Designing a minibinder against a gammaproteobacterial HIT family protein

A site made mostly of loops poses a mixed chemical problem: nonpolar side chains, charged groups and exposed backbone lie close together, and a binder must cover the greasy parts without leaving buried polar groups unpaired. The target here, a HIT family protein from Gammaproteobacteria, presented such a site to a helical minibinder of 73 residues.

Target sequence: MSEFELDSRLATDSVLVAEGPLSQVRLMNDERYPWLILVPRLSGVTEWIDLDGEQQDKLRTELNRACKALKGTDGVEKINIGSLGNIVRQLHFHVIGRHVGDPAWPGPVWGQGQAHRFDPEVLAERVALWKERLGYSPQP

Starting binder: MTKERFLAVLRRAARDIRKYLPPDDFAAQFRKNYDYLYENYREELTEEELREIRAEYERILRELEEEARRARQ

The two are predicted to dock like this:
Amino acid sequence: MSEFELDSRLATDSVLVAEGPLSQVRLMNDERYPWLILVPRLSGVTEWIDLDGEQQDKLRTELNRACKALKGTDGVEKINIGSLGNIVRQLHFHVIGRHVGDPAWPGPVWGQGQAHRFDPEVLAERVALWKERLGYSPQP
Amino acid sequence: MTKERFLAVLRRAARDIRKYLPPDDFAAQFRKNYDYLYENYREELTEEELREIRAEYERILRELEEEARRARQ
């Protein structure tokens, strides 16, 4: 019954890092910013208000963990959290580390410039790093 | 905020701008960084420090504008 399928654009633009209680945690393939997205593994969900209270509590916990991981990263001075959905309607939350002087500062990242993809080896290392920082055990 | 910190942020901003933005956006983004820092930190700096910062800002801005012009060739 629950036939969750990740939107192809999210699959193309990001890499799976970890699984939380409700969501996939993915790394945007864009070296300009430390940039995570959380995608609830729920079919047909497009808005925050589509989630029930237990689901919202799980997502809140996942957002908090992502924020703590980002805030602990050297050079991150602010966290931006957003859920847009105008192009990719599948519910997903962006959690982005920012600093004064970054390429879009002080404006939002969305719609600014173009992604700068990681080299594949660097991407793999970064995925491993974020998996460790987030602390979701792959264990049973 | 110190003068040295303000200048360090401006210089990092210029490096990131050169690396990640199309040349047509260099000057506009650098001005945004300067305006943000000035509006938020001017009260913590002396007029002499602000003048020195402004001079360096203008020097870097001219460099970015010239680099953008050359890149359009």

All structures and binding outcomes below are predictions, with no affinity measurements behind them. Each mutant was made from, and compared with, the best binder so far, called the reference.

1. R5H+L37W was predicted to weaken binding. In the starting design, binder Leu37 on the second helix lay against target Val100, while binder Arg5 had no lasting contact. The mutant could not be placed reliably on the target. Tryptophan may have been too bulky beside Val100, but neither mutation was tested alone.

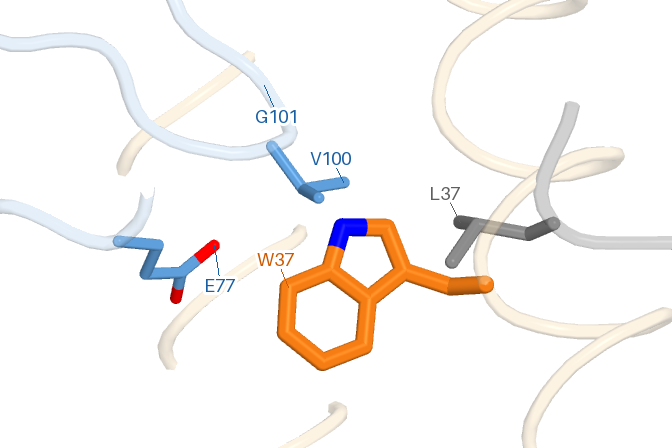
L37W near target Glu77, Val100 and Gly101, with the old side chain gray, the new one orange and target residues blue. Only one of the repeated predictions is pictured each time, with dashes for its possible hydrogen bonds; a bond that most other predictions lack is treated as absent in the text.

2. K19A+N33H+L37I scored below the starting design. Binder Asn33 had hydrogen-bonded to the backbone of target Gly101, Leu37 had touched target Val100, and Lys19 had only grazed target Glu31 and His116. No trustworthy binding geometry emerged, so disruption of the backbone bond was just one possible cause.

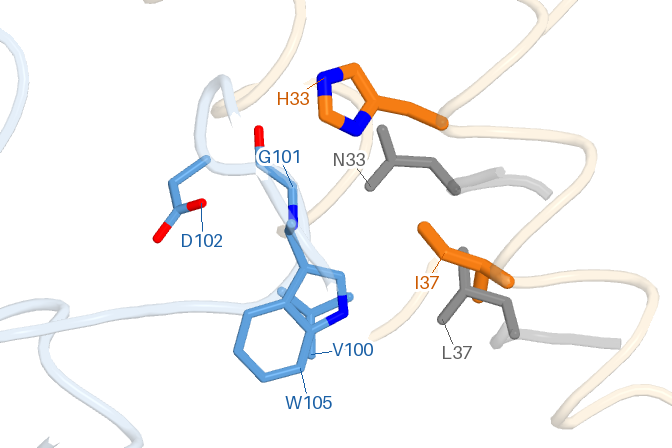
N33H+L37I with target Val100, Gly101, Asp102 and Trp105.

3. D16N+Y36W was predicted to strengthen binding greatly and became the reference. Binder Asp16 had merely brushed target His99, Gly101 and Pro103; Asn16 hydrogen-bonded to His99 and the Gly101 backbone and rested on Pro103. Binder Trp36 kept the tyrosine's contacts with target Val100 and Trp105 and also reached Pro106. An amide can donate hydrogen bonds where a carboxylate cannot, and an indole offers a broader nonpolar face, so either mutation could have contributed.

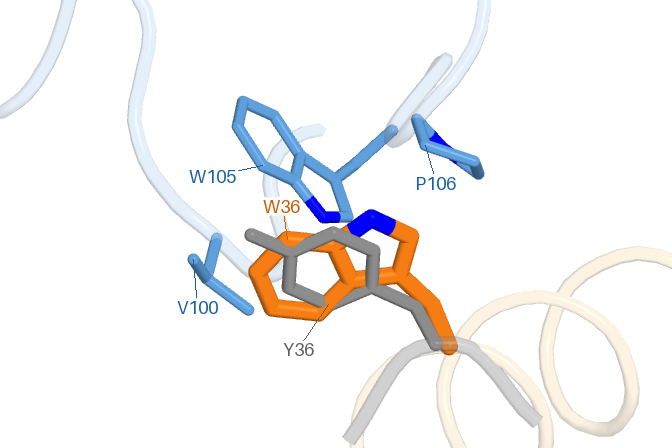
Y36W with target Val100, Trp105 and Pro106.

4. V9I+L21V+F26Y was favored by the calculation, and all three mutations were carried forward. Binder Ile9 still met target Val100, binder Val21 still met target Pro103, and position 26 still lacked a steady partner. Elsewhere, binder Tyr20 gained a hydrogen bond to target Glu31. Altered packing may have seated the first helix better, though no single mutation could be credited.

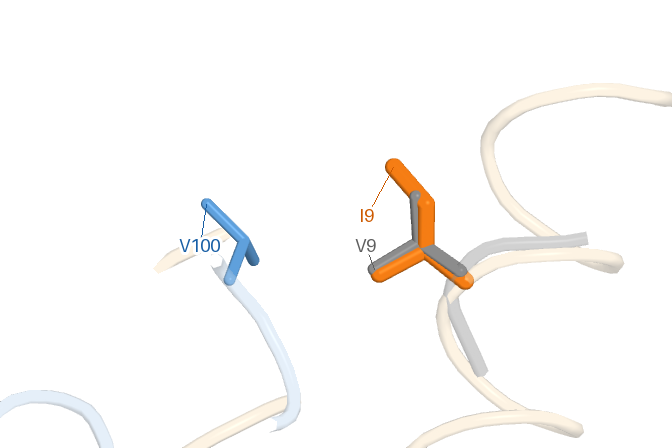
V9I beside target Val100.

5. Y20L scored far below the reference. Leucine retained the contacts with target Arg32, Pro103 and His116 but lost both the hydrogen bond and the packing with Glu31. Binder Asn16 also slipped off target Pro103. This single mutation suggested that the position needed tyrosine's long ring and polar tip, beyond simple hydrophobicity.

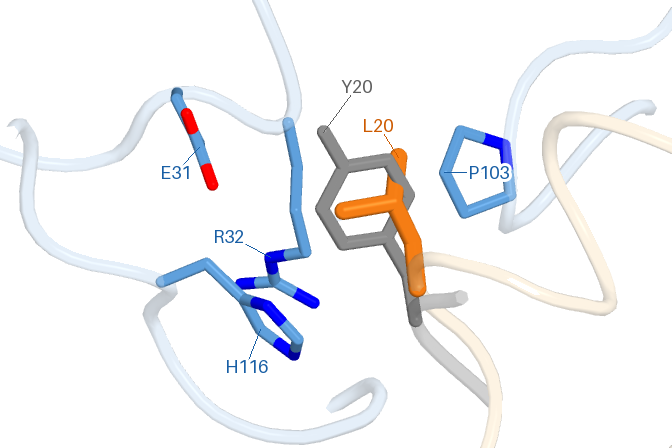
Y20L among target Glu31, Arg32, Pro103 and His116.

6. R12N+N33Q was strongly disfavored. In the reference, binder Arg12 formed a salt bridge with target Glu77, lay along His99 and hydrogen-bonded to the Val100 backbone, while binder Asn33 bonded to the backbone of target Gly101. The mutant had no dependable placement. Asparagine lacks arginine's charge and reach, and glutamine carries its amide one carbon farther out than asparagine, so either change could have broken these links.

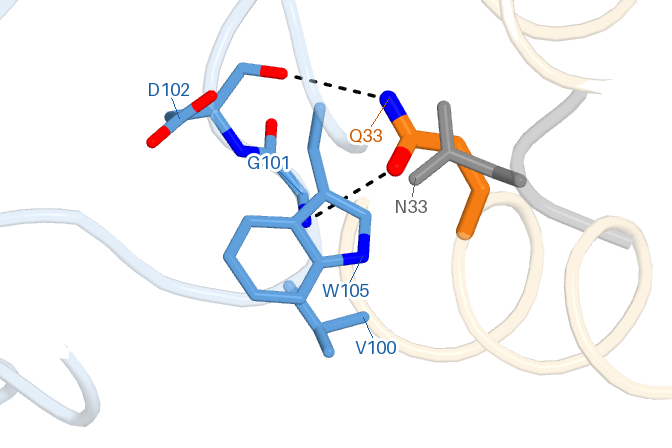
N33Q with target Val100, Gly101, Asp102 and Trp105.

7. R12K+K19R+W36Y was predicted to weaken binding. Binder Lys12 stayed against target His99 but lost arginine's bonds to Glu77 and the Val100 backbone. Binder Arg19 turned a glancing contact into a salt bridge with target Glu31, and Tyr36 touched the same target residues as tryptophan. The new bridge apparently could not offset the losses at position 12, the smaller ring at 36, or both.

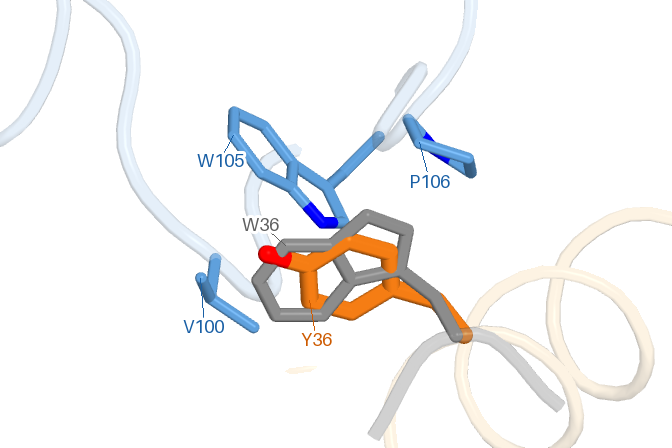
W36Y against target Val100, Trp105 and Pro106.

8. With W36L, the design scored far below the reference. Leucine kept only target Pro106, giving up Val100 and Trp105. Binder Gln29 traded its packing on target Pro103 and Ala104 for a bond to the Pro103 backbone, and binder Lys32 moved against target Pro106. A broad aromatic side chain seemed necessary to span this nonpolar patch.

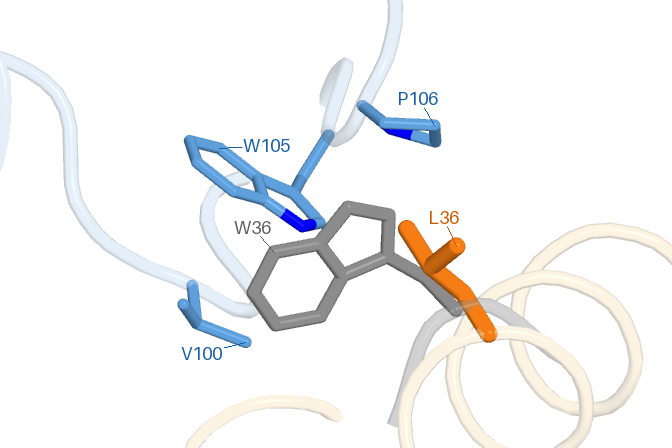
W36L with target Val100, Trp105 and Pro106.

9. The calculation strongly disfavored I9M+Q29N. Binder Met9 preserved the contact with target Val100. Binder Gln29 had lain across target Pro103 and Ala104 and bonded to the Trp105 backbone, whereas Asn29 only bonded to the Pro103 backbone. Binder Asn16 also lost its packing on Pro103, and Tyr20 its bond to target Glu31. The shorter amide probably fell short, although methionine may have shared the blame.

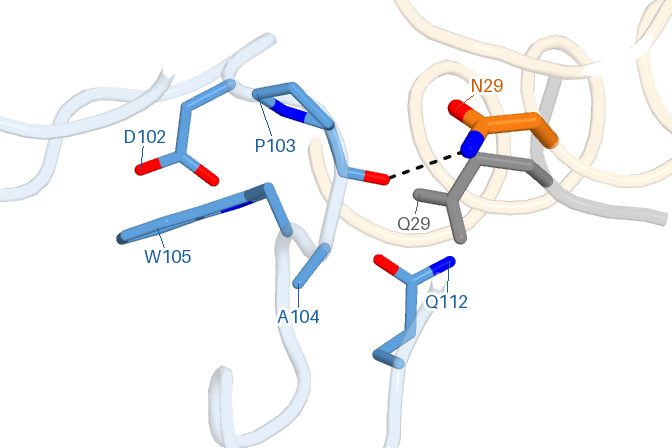
Q29N near target Asp102, Pro103, Ala104, Trp105 and Gln112.

10. Y20L+N33D was predicted to weaken binding sharply, and no convincing complex was obtained. Removing binder Tyr20, the partner of target Glu31, had already been costly alone. Aspartate at 33 could not donate a hydrogen bond to the backbone of target Gly101 as asparagine could, but its own effect was not separable.

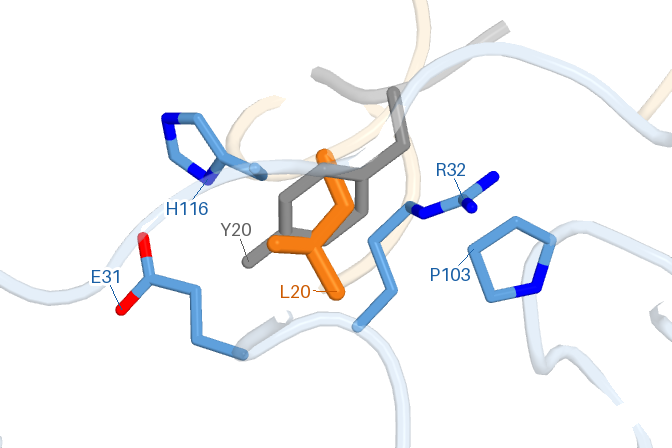
Y20L with target Glu31, Arg32, Pro103 and His116.

11. W36Y+N40D scored far below the reference. Binder Tyr36 still touched target Val100, Trp105 and Pro106, and position 40 had no persistent contact before or after. Binder Tyr20, however, lost its hydrogen bond to target Glu31. The smaller ring or the added negative charge may have shifted the binder, but the local contacts did not explain so large a drop.

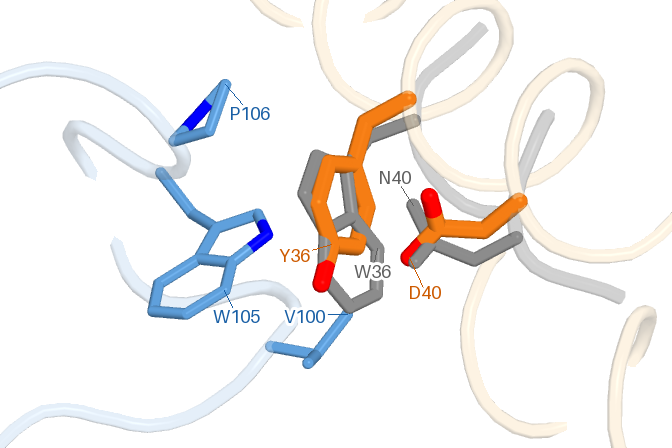
W36Y+N40D with target Val100, Trp105 and Pro106.

12. L37M was predicted to strengthen binding and became the reference. Binder Met37 leaned on target Val100 just as leucine had, so no new partner accounted for the gain. Its flexible, unbranched chain perhaps fitted the valine more closely. That reading was compatible with the poorer mutants containing bulky tryptophan or branched isoleucine here, though both carried other mutations.

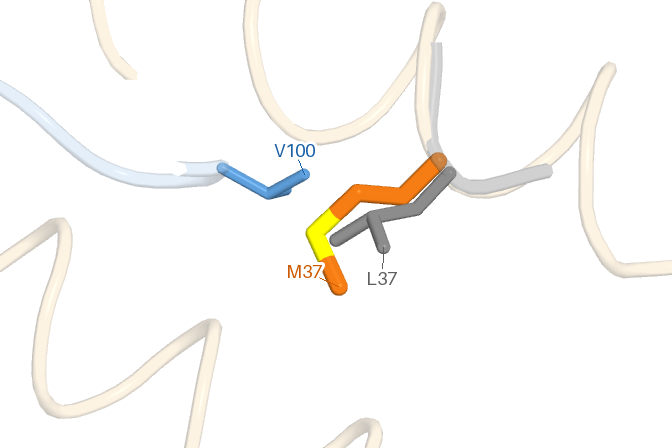
L37M beside target Val100.

13. K19E+N33V was disfavored by the calculation. In the new reference, binder Lys19 formed a salt bridge with target Glu31; Glu19 instead brought two negative charges together. Binder Val33 nestled against target Gly101 and Trp105 but gave up the bond to the Gly101 backbone. Both changes plausibly carried a cost, despite a new bond from binder Gln29 to the backbone of target Pro103.

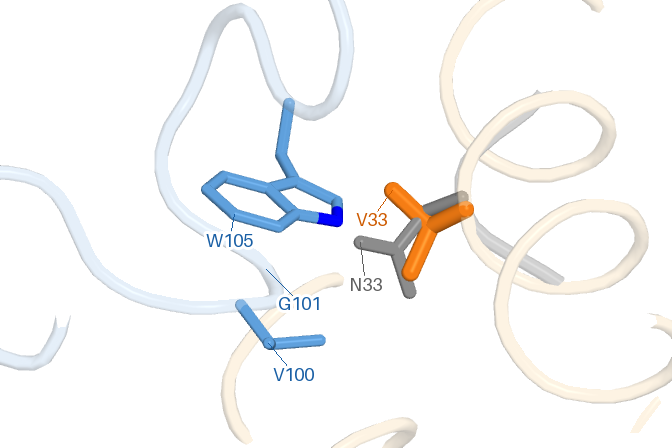
N33V with target Val100, Gly101 and Trp105.

14. K19R+E44Q scored about level with the reference and was not kept. Binder Arg19 preserved the salt bridge with target Glu31, and position 44 had no stable contact in either form. Either positive side chain appeared adequate at 19.

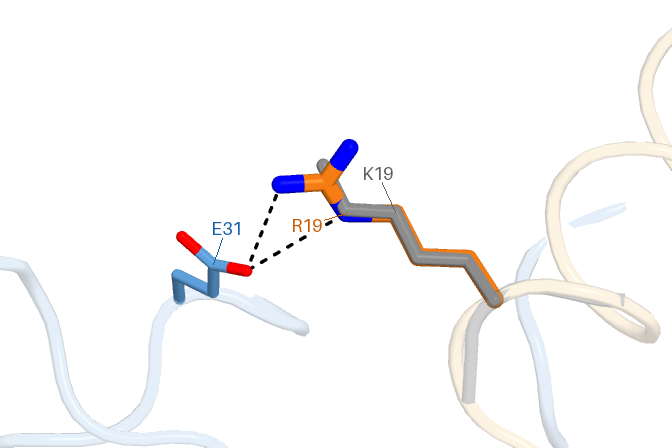
K19R beside target Glu31.

15. R5K+P22E left predicted binding essentially unchanged, so the reference stood. Binder position 5 remained without a regular partner, and Glu22, in the binder's loop, only skimmed target Gln114, where proline had made no steady contact. Both positions were probably too peripheral for these mutations to matter.

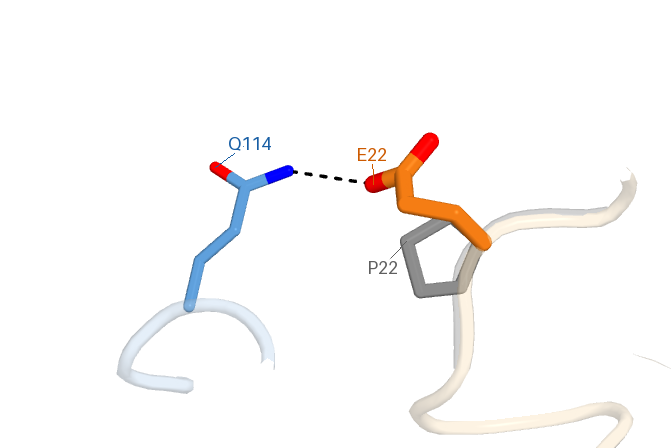
P22E near target Gln114.

16. K19R+D25N was neither favored nor disfavored, and was not carried forward. Binder Arg19 again paired with target Glu31 as lysine had, while neither residue at binder position 25 engaged the target consistently. This supported the inference that charge mattered more than shape at 19.

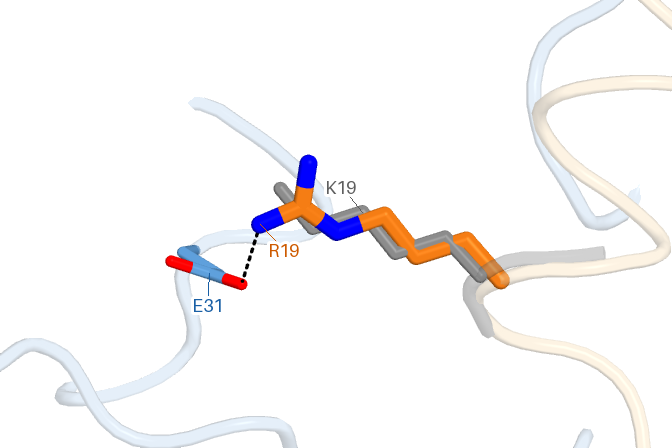
K19R with target Glu31.

The best design overall was mutant 12, which carried V9I+D16N+L21V+F26Y+Y36W+L37M. It scored far above the starting design, and its interface was modelled with confidence.

Final binder: MTKERFLAILRRAARNIRKYVPPDDYAAQFRKNYDWMYENYREELTEEELREIRAEYERILRELEEEARRARQ

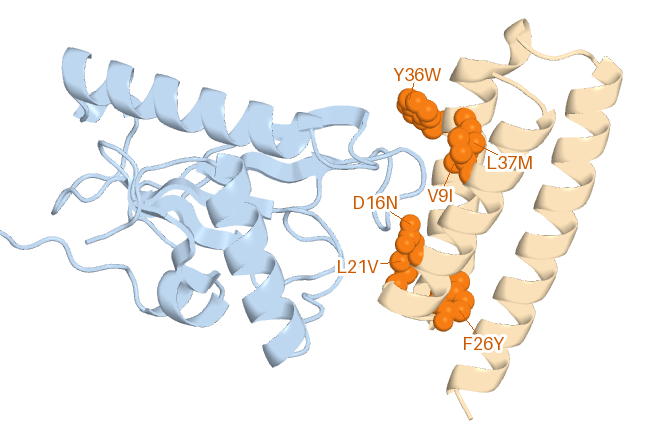
The final complex, with the target pale blue, the binder pale orange and side chains that differ from the start as orange spheres.

The predictions favored a binder that covered the nonpolar side chains of the target's His99 to Pro106 loop while hydrogen-bonding to its backbone. The covering came from tryptophan at binder position 36, across target Val100, Trp105 and Pro106, and from methionine at 37 and isoleucine at 9, both on Val100. Binder Ala13 and Val21 sat against target Gly101 and Pro103, respectively.

The backbone bonds appeared to call for donors of suitable length: binder Asn16 and Asn33 for target Gly101, Gln29 for target Trp105, and Arg12 for target Val100, with its charge also meeting target Glu77. These preferences were inferred from combined mutations. Beside target Glu31, the calculation favored tyrosine at binder position 20 and accepted lysine or arginine at 19.

The clearest changes to avoid were leucine in place of the aromatic residue at 20 or 36, each strongly disfavored alone. Mutants that replaced binder Arg12 or Asn33, shortened Gln29, or put a negative charge at 19 also scored lower.